# Mutating a nanobody against a bacterial DUF465 domain

The helical face of this bacterial DUF465 domain-containing protein mixes leucine, isoleucine and tyrosine with closely spaced glutamates and lysines. A binder has to cover the nonpolar patches while accommodating charges of both signs around them.

Target: MQFLDETERIVAESLLSSDENFKKIYNEHIEIDKLLNKYSTKPFLTPEEQKAIKELKLKKLYGNDIMKKIVREKIAVK

Starting nanobody (VHH): EVQLQASGGGLVQAGGSLRLSCAASGSFSVIMSMAWYRQSPGKERELVAKSRFPPTDYADSVKGRFTISNDAAKNTVDLQMNSLKPEDTAVYYCNADVIIVRGGSLRPVDVWGQGTQVTVSS

Here is the predicted structure of the unmutated complex.
Amino acid sequence: MQFLDETERIVAESLLSSDENFKKIYNEHIEIDKLLNKYSTKPFLTPEEQKAIKELKLKKLYGNDIMKKIVREKIAVK
Amino acid sequence: EVQLQASGGGLVQAGGSLRLSCAASGSFSVIMSMAWYRQSPGKERELVAKSRFPPTDYADSVKGRFTISNDAAKNTVDLQMNSLKPEDTAVYYCNADVIIVRGGSLRPVDVWGQGTQVTVSS
């Protein structure tokens, strides 16, 4: 979770064990990263593959924002 | 391979509410969007609501009355339909855009569920 600072990562790790919605969002984020790492660097990408990669990158950004929001709200609760 | 199952249709009086649900199952890597479309006899299929986790898009005719919501844990999208009108009578179809891996390639795939009838009586 490199999009989080160190304090945020500690909270995120707690959420992974206690919050099923957060866990599912995180697991999807990890799957998107795997797909991007494996497929975005292929020497020849079809137009369909290029579209899929662009959409996966966009969904990754939305996932980052959602996870940051959840973590920061958790930190704000005393 | 990838399947969509829609439920929740039926008959309701004008002003009433219904909730449609659509579940995705099968072999896919990522769901990119889930949507509800509808079709009345003699008309073309039209988008009702689409969720891309986010953003969310609604047809102008349903804004303020219909709410699309998704549950990432269940791979479902629901359509809460309030203040129903006879004009909302249609067959409602669930749609998903998914990414699969096939033959070493990423493939975007457009999947449709079976329609479910919604009938709004006056």
């Amino acid at each position: 979770m490199q999009f989080l600072d160190e304090t945020e990562r500690i909270v995120a790790e707690s959420l992974l064990s206690s919050d099923e919605n957060f866990k599912k969002i995180y697991n999807e984020h990890i799957e998107i990263d795997k797909l991007l790492n494996k497929y975005s660097t292929k020497p020849f990408l079809t137009p369909e593959e290029q579209k899929a990669i662009k959409e996966l990158k966009l969904k990754k950004l939305y996932g980052n924002d959602i996870m940051k929001k959840i973590v920061r709200e958790k930190i704000a609760v005393k | 391979e990838v399947q969509l199952q829609a439920s929740g249709g039926g008959l309701v009086q004008a002003g009433g509410s219904l909730r449609l649900s659509c579940a995705a199952s099968g072999s896919f890597s990522v769901i990119m969007s889930m949507a509800w479309y509808r079709q009345s006899p003699g008309k073309e299929r039209e988008l009702v609501a689409k969720s891309r986790f986010p953003p969310t898009d609604y047809a102008d005719s349903v804004k303020g009355r219909f709410t699309i919501s998704n549950d990432a844990a269940k791979n479902t999208v629901d359509l809460q339909m309030n203040s129903l009108k006879p004009e909302d009578t249609a067959v409602y179809y669930c749609n998903a855009d998914v990414i699969i891996v096939r033959g070493g390639s990423l493939r975007p795939v457009d999947v449709w569920g079976q329609g479910t009838q919604v009938t709004v009586s006056s």

All complexes here were modeled, so both the structures and the binding outcomes are predictions rather than measurements. Numbering is sequential along each chain. At each step, a script mutated the template, the best design so far, and the variant was compared with it.

## Step 1: I31V, P55A, I99F

Predicted binding was far weaker with I31V, P55A and I99F. In the template, the backbone of Ile31 (CDR1) hydrogen-bonded to target Lys59, Pro55 (CDR2) touched target Tyr62, and Ile99 (CDR3) lay against target Ala52 and Leu56. Phenylalanine may have crowded that last patch, but the variant could not be placed reliably.

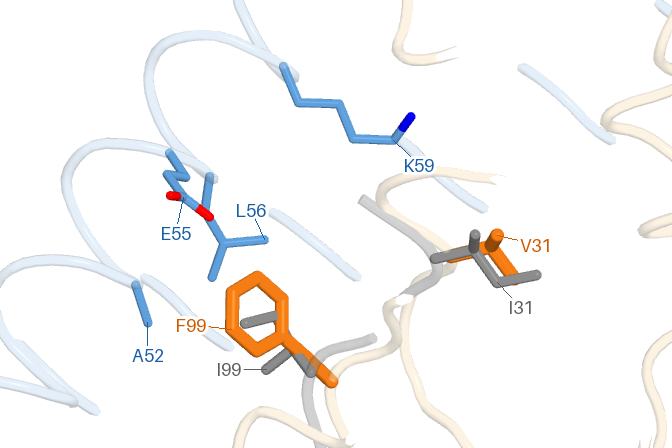
I99F and I31V with target Ala52, Glu55, Leu56 and Lys59; old side chains are gray, new ones orange and target residues blue. The close-ups each come from a single predicted structure, whose polar contacts are dashed; some don't hold up in repeat predictions, and the text doesn't count them.

## Step 2: V30I, I31V, V101Y

The variant carrying V30I, I31V and V101Y was predicted to bind much more weakly. Val30 (CDR1) had contacted target Ile32, Leu56 and Lys59, and Val101 (CDR3) had rested on target Tyr39. Tyrosine was the largest size change, though no dependable complex emerged to implicate it.

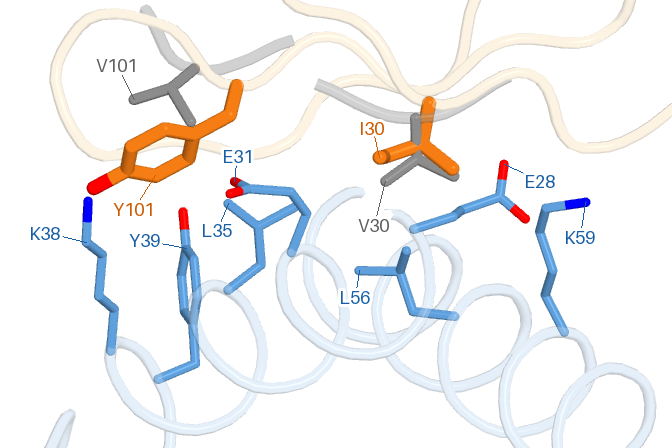
V30I and V101Y near target Leu35, Tyr39 and Leu56.

## Step 3: P55I, V98F, V101Y, P108D

Together, P55I, V98F, V101Y and P108D lowered predicted affinity sharply. In CDR3, Val98 had made no lasting contact, while Pro108 had leaned on target Glu48. Removing two prolines could have loosened the loops, but the binding geometry was uncertain.

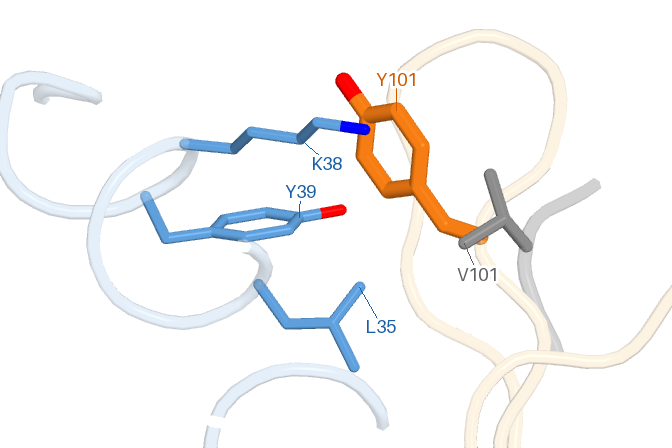
V101Y with target Leu35, Lys38 and Tyr39.

## Step 4: I31E, M32T, F53I, G104W

I31E, M32T, F53I and G104W were computed to be highly unfavorable. Met32 (CDR1) had spanned target Glu55, Leu56 and Lys59, a reach threonine lacks. Phe53 (CDR2) had only grazed the target, and the backbone of Gly104 (CDR3) had hydrogen-bonded to target Lys42. No trustworthy arrangement replaced these contacts.

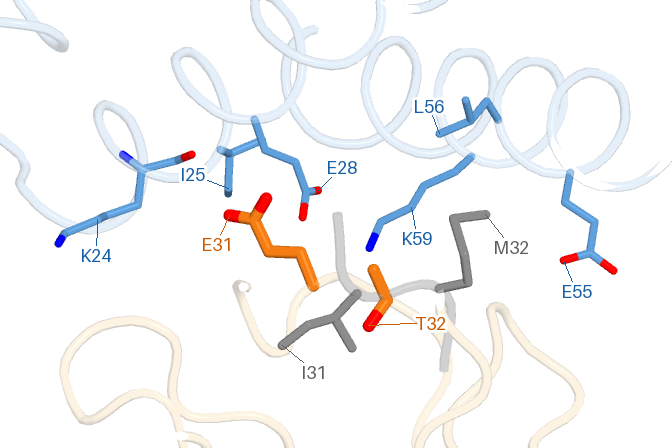
M32T and I31E overlaid on the template's pose, with target Glu28, Leu56 and Lys59.

## Step 5: S29N, R52K, V101Y, L106Y

With S29N, R52K, V101Y and L106Y, predicted binding was much weaker. Ser29 (CDR1) had touched target Leu35, Arg52 (CDR2) had brushed target Tyr62, and Leu106 (CDR3) had shared target Tyr39 with Val101. Two new rings might have overfilled that spot, although the variant's placement was unresolved.

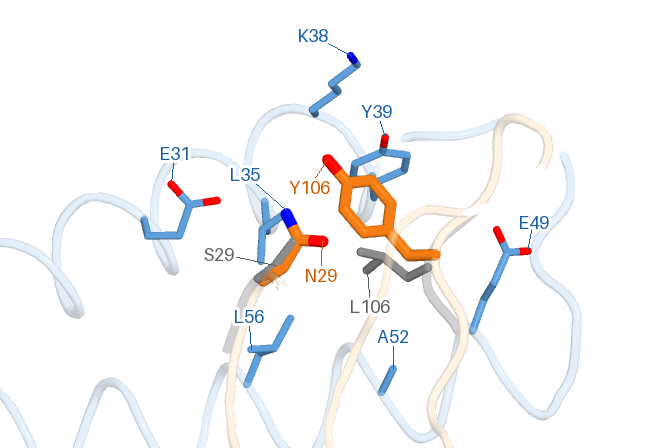
L106Y and S29N superimposed on the template's pose, near target Leu35 and Tyr39.

## Step 6: V30I, P54R, P55S

V30I, P54R and P55S raised predicted affinity, and this variant became the template. Ile30 kept target Ile32 and Leu56, left Lys59, and added Glu28, Glu31 and Leu35. In CDR2, Arg54 retained the proline's contact with target Tyr62 and extended to Ile66, while Ser55 made no stable contact.

Elsewhere, Phe53 settled against target Leu58 and Tyr62, Leu106 reached target Leu56, and Ser29 lost target Leu35. Broader nonpolar packing plausibly explained the gain, though no single mutation could be credited.

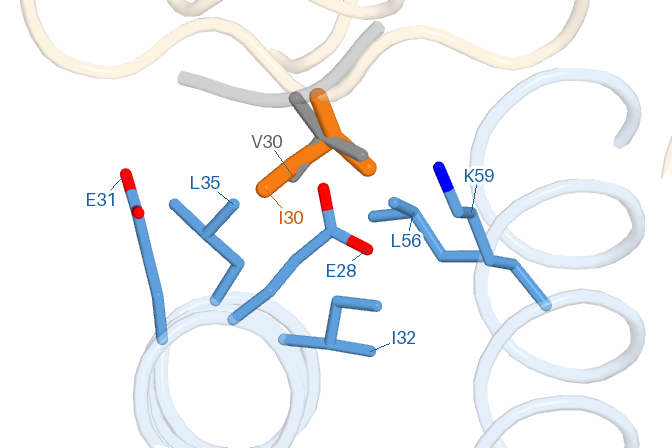
V30I among target Glu28, Ile32, Leu35 and Leu56.

## Step 7: I30T, G104V, S105R, P108G

Predicted affinity fell steeply with I30T, G104V, S105R and P108G. Threonine put a hydroxyl where Ile30 had covered nonpolar side chains. The other mutations altered CDR3 flexibility and charge, including at Ser105, which had touched target Glu49. The model gave no convincing complex to separate these effects.

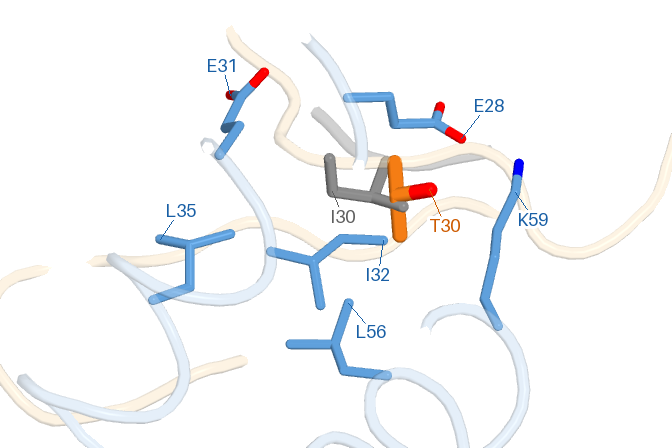
I30T laid onto the template's pose, with target Ile32, Leu35 and Leu56.

## Step 8: I30R, F53P, S105G

The combination of I30R, F53P and S105G was predicted to bind far more weakly. Arginine brought charge to the nonpolar patch, and proline removed the ring that had lain against target Leu58, Lys59 and Tyr62. Either could have been costly, but the new contacts could not be established.

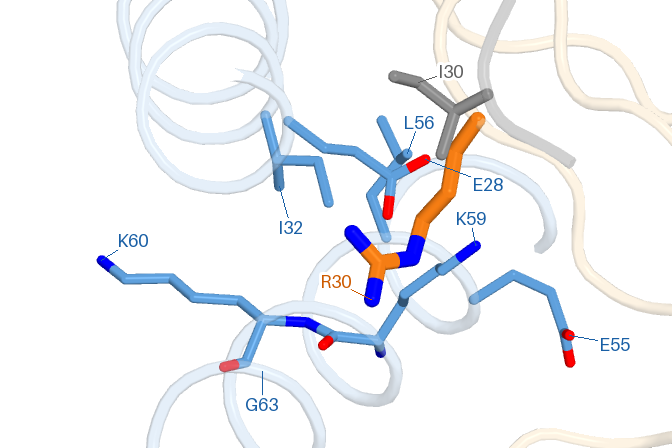
I30R overlaid on the template's pose, near target Ile32, Leu56 and Lys59.

## Step 9: R54F, I100V, P108D

R54F, I100V and P108D left predicted binding much weaker. Arg54 had reached target Tyr62 and Ile66, whereas Ile100 (CDR3) had no regular partner. Aspartate at 108 might have repelled target Glu48, but without a reliable structure the loss went unexplained.

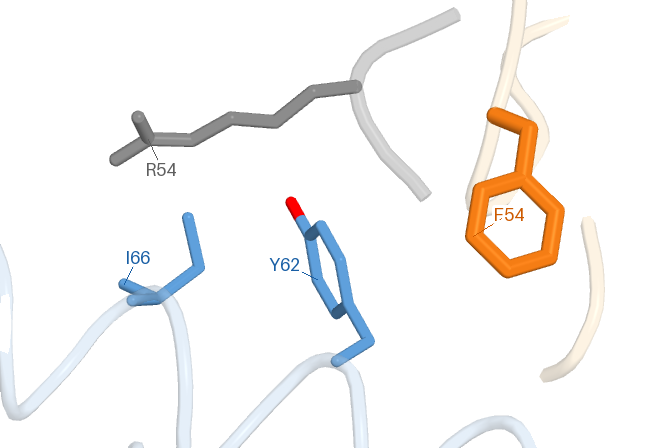
R54F superimposed on the template's pose, with target Tyr62 and Ile66.

## Step 10: I30V, I100V, P108K, V109G

Predicted affinity was essentially unchanged by I30V, I100V, P108K and V109G, so the template stayed. Val30 returned to target Ile32, Leu56 and Lys59. In CDR3, Lys108 touched target Ala52 instead of Glu48, positions 100 and 109 remained without steady contacts, and Arg107 lost its salt bridge to target Glu48. Neither that bridge nor isoleucine at 30 appeared essential in this combination.

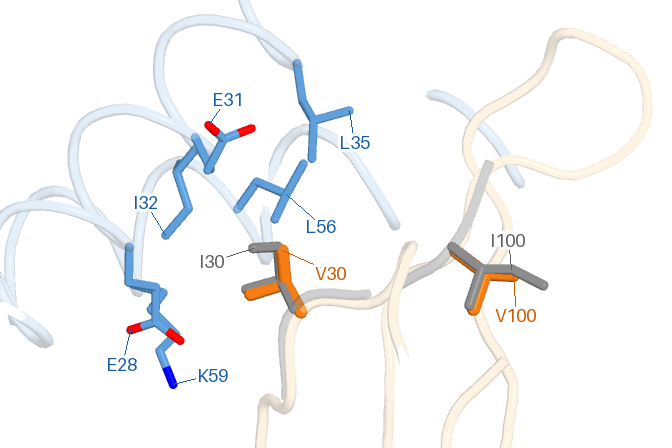
I30V and I100V, shown with target Ile32, Leu56 and Lys59.

## Step 11: I30L, M32F, R54F, I99W

The set I30L, M32F, R54F and I99W was computed to be strongly unfavorable. Rigid rings replaced Met32, Arg54 and Ile99, which had all touched the target. Tryptophan may have been too bulky for target Ala52 and Leu56, though how the variant sat was unclear.

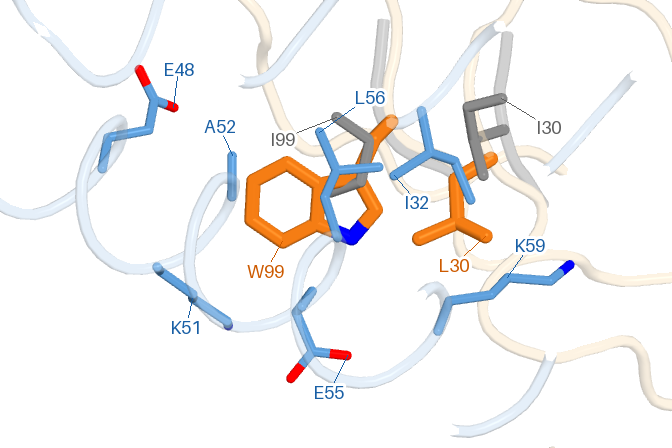
I30L and I99W laid onto the template's pose, near target Ile32, Ala52 and Leu56.

## Step 12: R52K, V101R, S105Y

After R52K, V101R and S105Y, predicted affinity was far lower. Arg52 in this template formed a salt bridge with target Glu55, and lysine preserved its charge. The larger changes enlarged the small side chains facing target Tyr39 and Glu49. Crowding was possible, but no well-defined complex showed it.

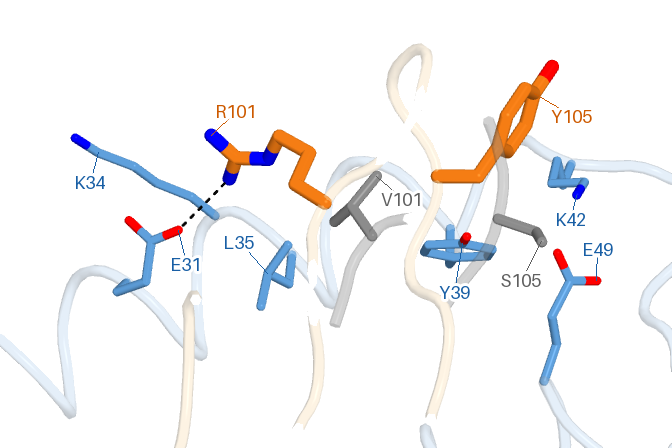
S105Y and V101R with target Tyr39, Lys42 and Glu49.

## Step 13: I30A, M32D, R52Y

I30A, M32D and R52Y gave a variant predicted to bind much more weakly. Alanine shortened the side chain facing target Ile32 and Leu35, aspartate put an acid near target Glu55, and tyrosine removed the charge paired with that glutamate. All were plausible costs, with the orientation left in doubt.

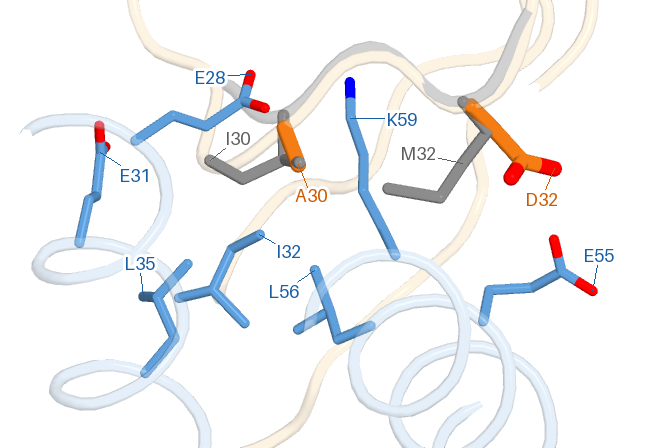
I30A and M32D overlaid on the template's pose, near target Ile32, Glu55 and Leu56.

## Step 14: R52K, I99V, P108E, V109G

The variant with R52K, I99V, P108E and V109G was predicted to bind more tightly and became the template. Lys52 kept the salt bridge to target Glu55, Val99 still covered target Ala52 and Leu56, and Gly109 stayed off the interface. Glu108 left target Glu48 to lie against Lys51 and Ala52, forming a salt bridge with Lys51 despite the like charge of nearby Glu55.

Framework Ala73 also met target Asn21, while Ile30 lost target Glu31 and Arg107 lost its bridge to target Glu48. The new charge pair may have helped, but it was not tested alone.

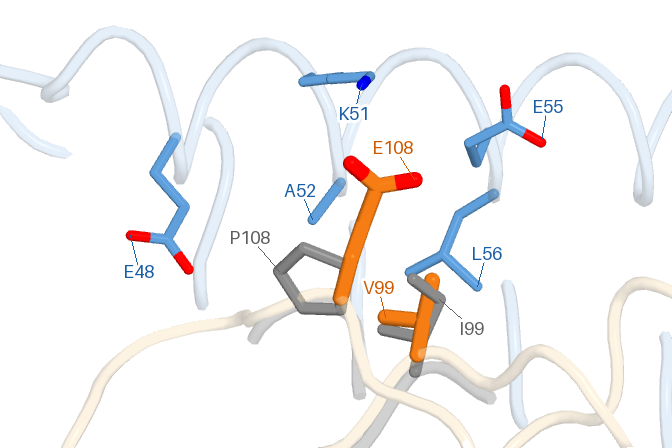
I99V and P108E with target Lys51, Ala52, Glu55 and Leu56.

## Step 15: I30L, G104Q, R107K, E108R

Predicted binding became far weaker with I30L, G104Q, R107K and E108R. Leu30 kept only target Ile32, giving up Glu28, Leu35 and Leu56, and Leu106 also lost target Leu56. Arg108 hydrogen-bonded through backbone to target Glu48, but put positive charge beside target Lys51, where the salt bridge had been.

Gln104 and Gly103 gained backbone hydrogen bonds to target Lys42 and Tyr39, respectively, and Lys107 pressed against target Glu48. These additions apparently could not offset the lost packing and charge pairing.

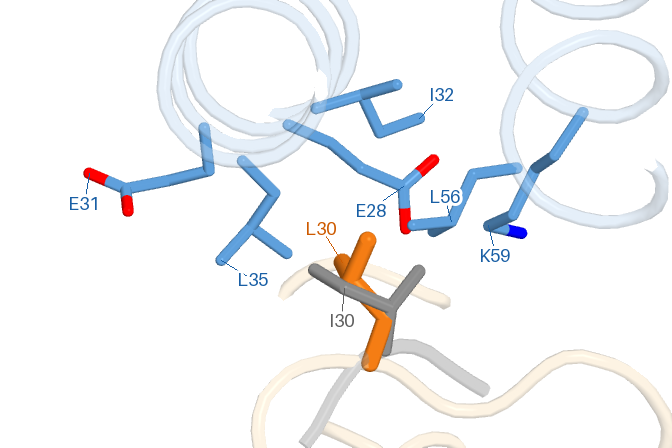
I30L with target Glu28, Ile32, Leu35 and Leu56.

## Step 16: I30M, F53D, V99N, E108Q

I30M, F53D, V99N and E108Q were computed to be very unfavorable. Polar groups replaced Phe53 and Val99, which had covered target Leu58 and Leu56, and glutamine removed the charge paired with target Lys51. These were reasonable suspects, although no credible binding mode was found.

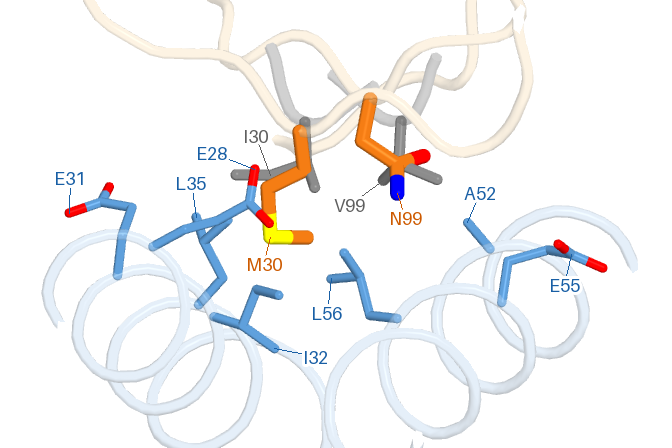
I30M and V99N superimposed on the template's pose, near target Ile32, Ala52 and Leu56.

## The final design and the target's preferences

The best design came from step 14 and carried V30I, R52K, P54R, P55S, I99V, P108E and V109G. It was predicted to bind far more tightly than the start, with moderate confidence in its interface.

Final nanobody: EVQLQASGGGLVQAGGSLRLSCAASGSFSIIMSMAWYRQSPGKERELVAKSKFRSTDYADSVKGRFTISNDAAKNTVDLQMNSLKPEDTAVYYCNADVVIVRGGSLREGDVWGQGTQVTVSS

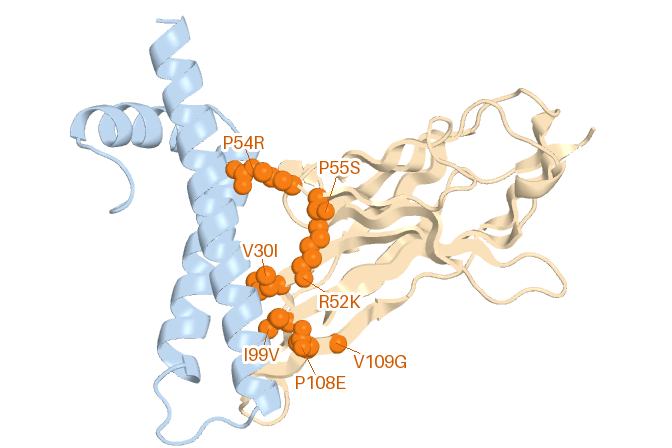
The final complex, with the target pale blue, the binder pale orange and side chains that differ from the start as orange spheres.

The predictions favored aliphatic side chains over target Ile32, Leu35, Tyr39, Ala52 and Leu56: isoleucine or valine at binder positions 30 and 99, alongside Met32, Val101 and Leu106. Binder Phe53 supplied a ring against target Leu58 and Tyr62, and Ile31 a backbone hydrogen bond to target Lys59. Around this packing, the favored design paired binder Lys52 with target Glu55, Arg54 with Asp65, and Glu108 with Lys51. Charge alone did not settle position 108, since lysine was tolerated in one combination and both aspartate variants fared poorly.

Because mutations always came in groups, the cautions are tentative. The predictions argued against aromatic bulk at binder positions 99 and 101, polar replacements at 30, 32 and 99, removing the ring at 53, and trading nonpolar coverage for peripheral hydrogen bonds.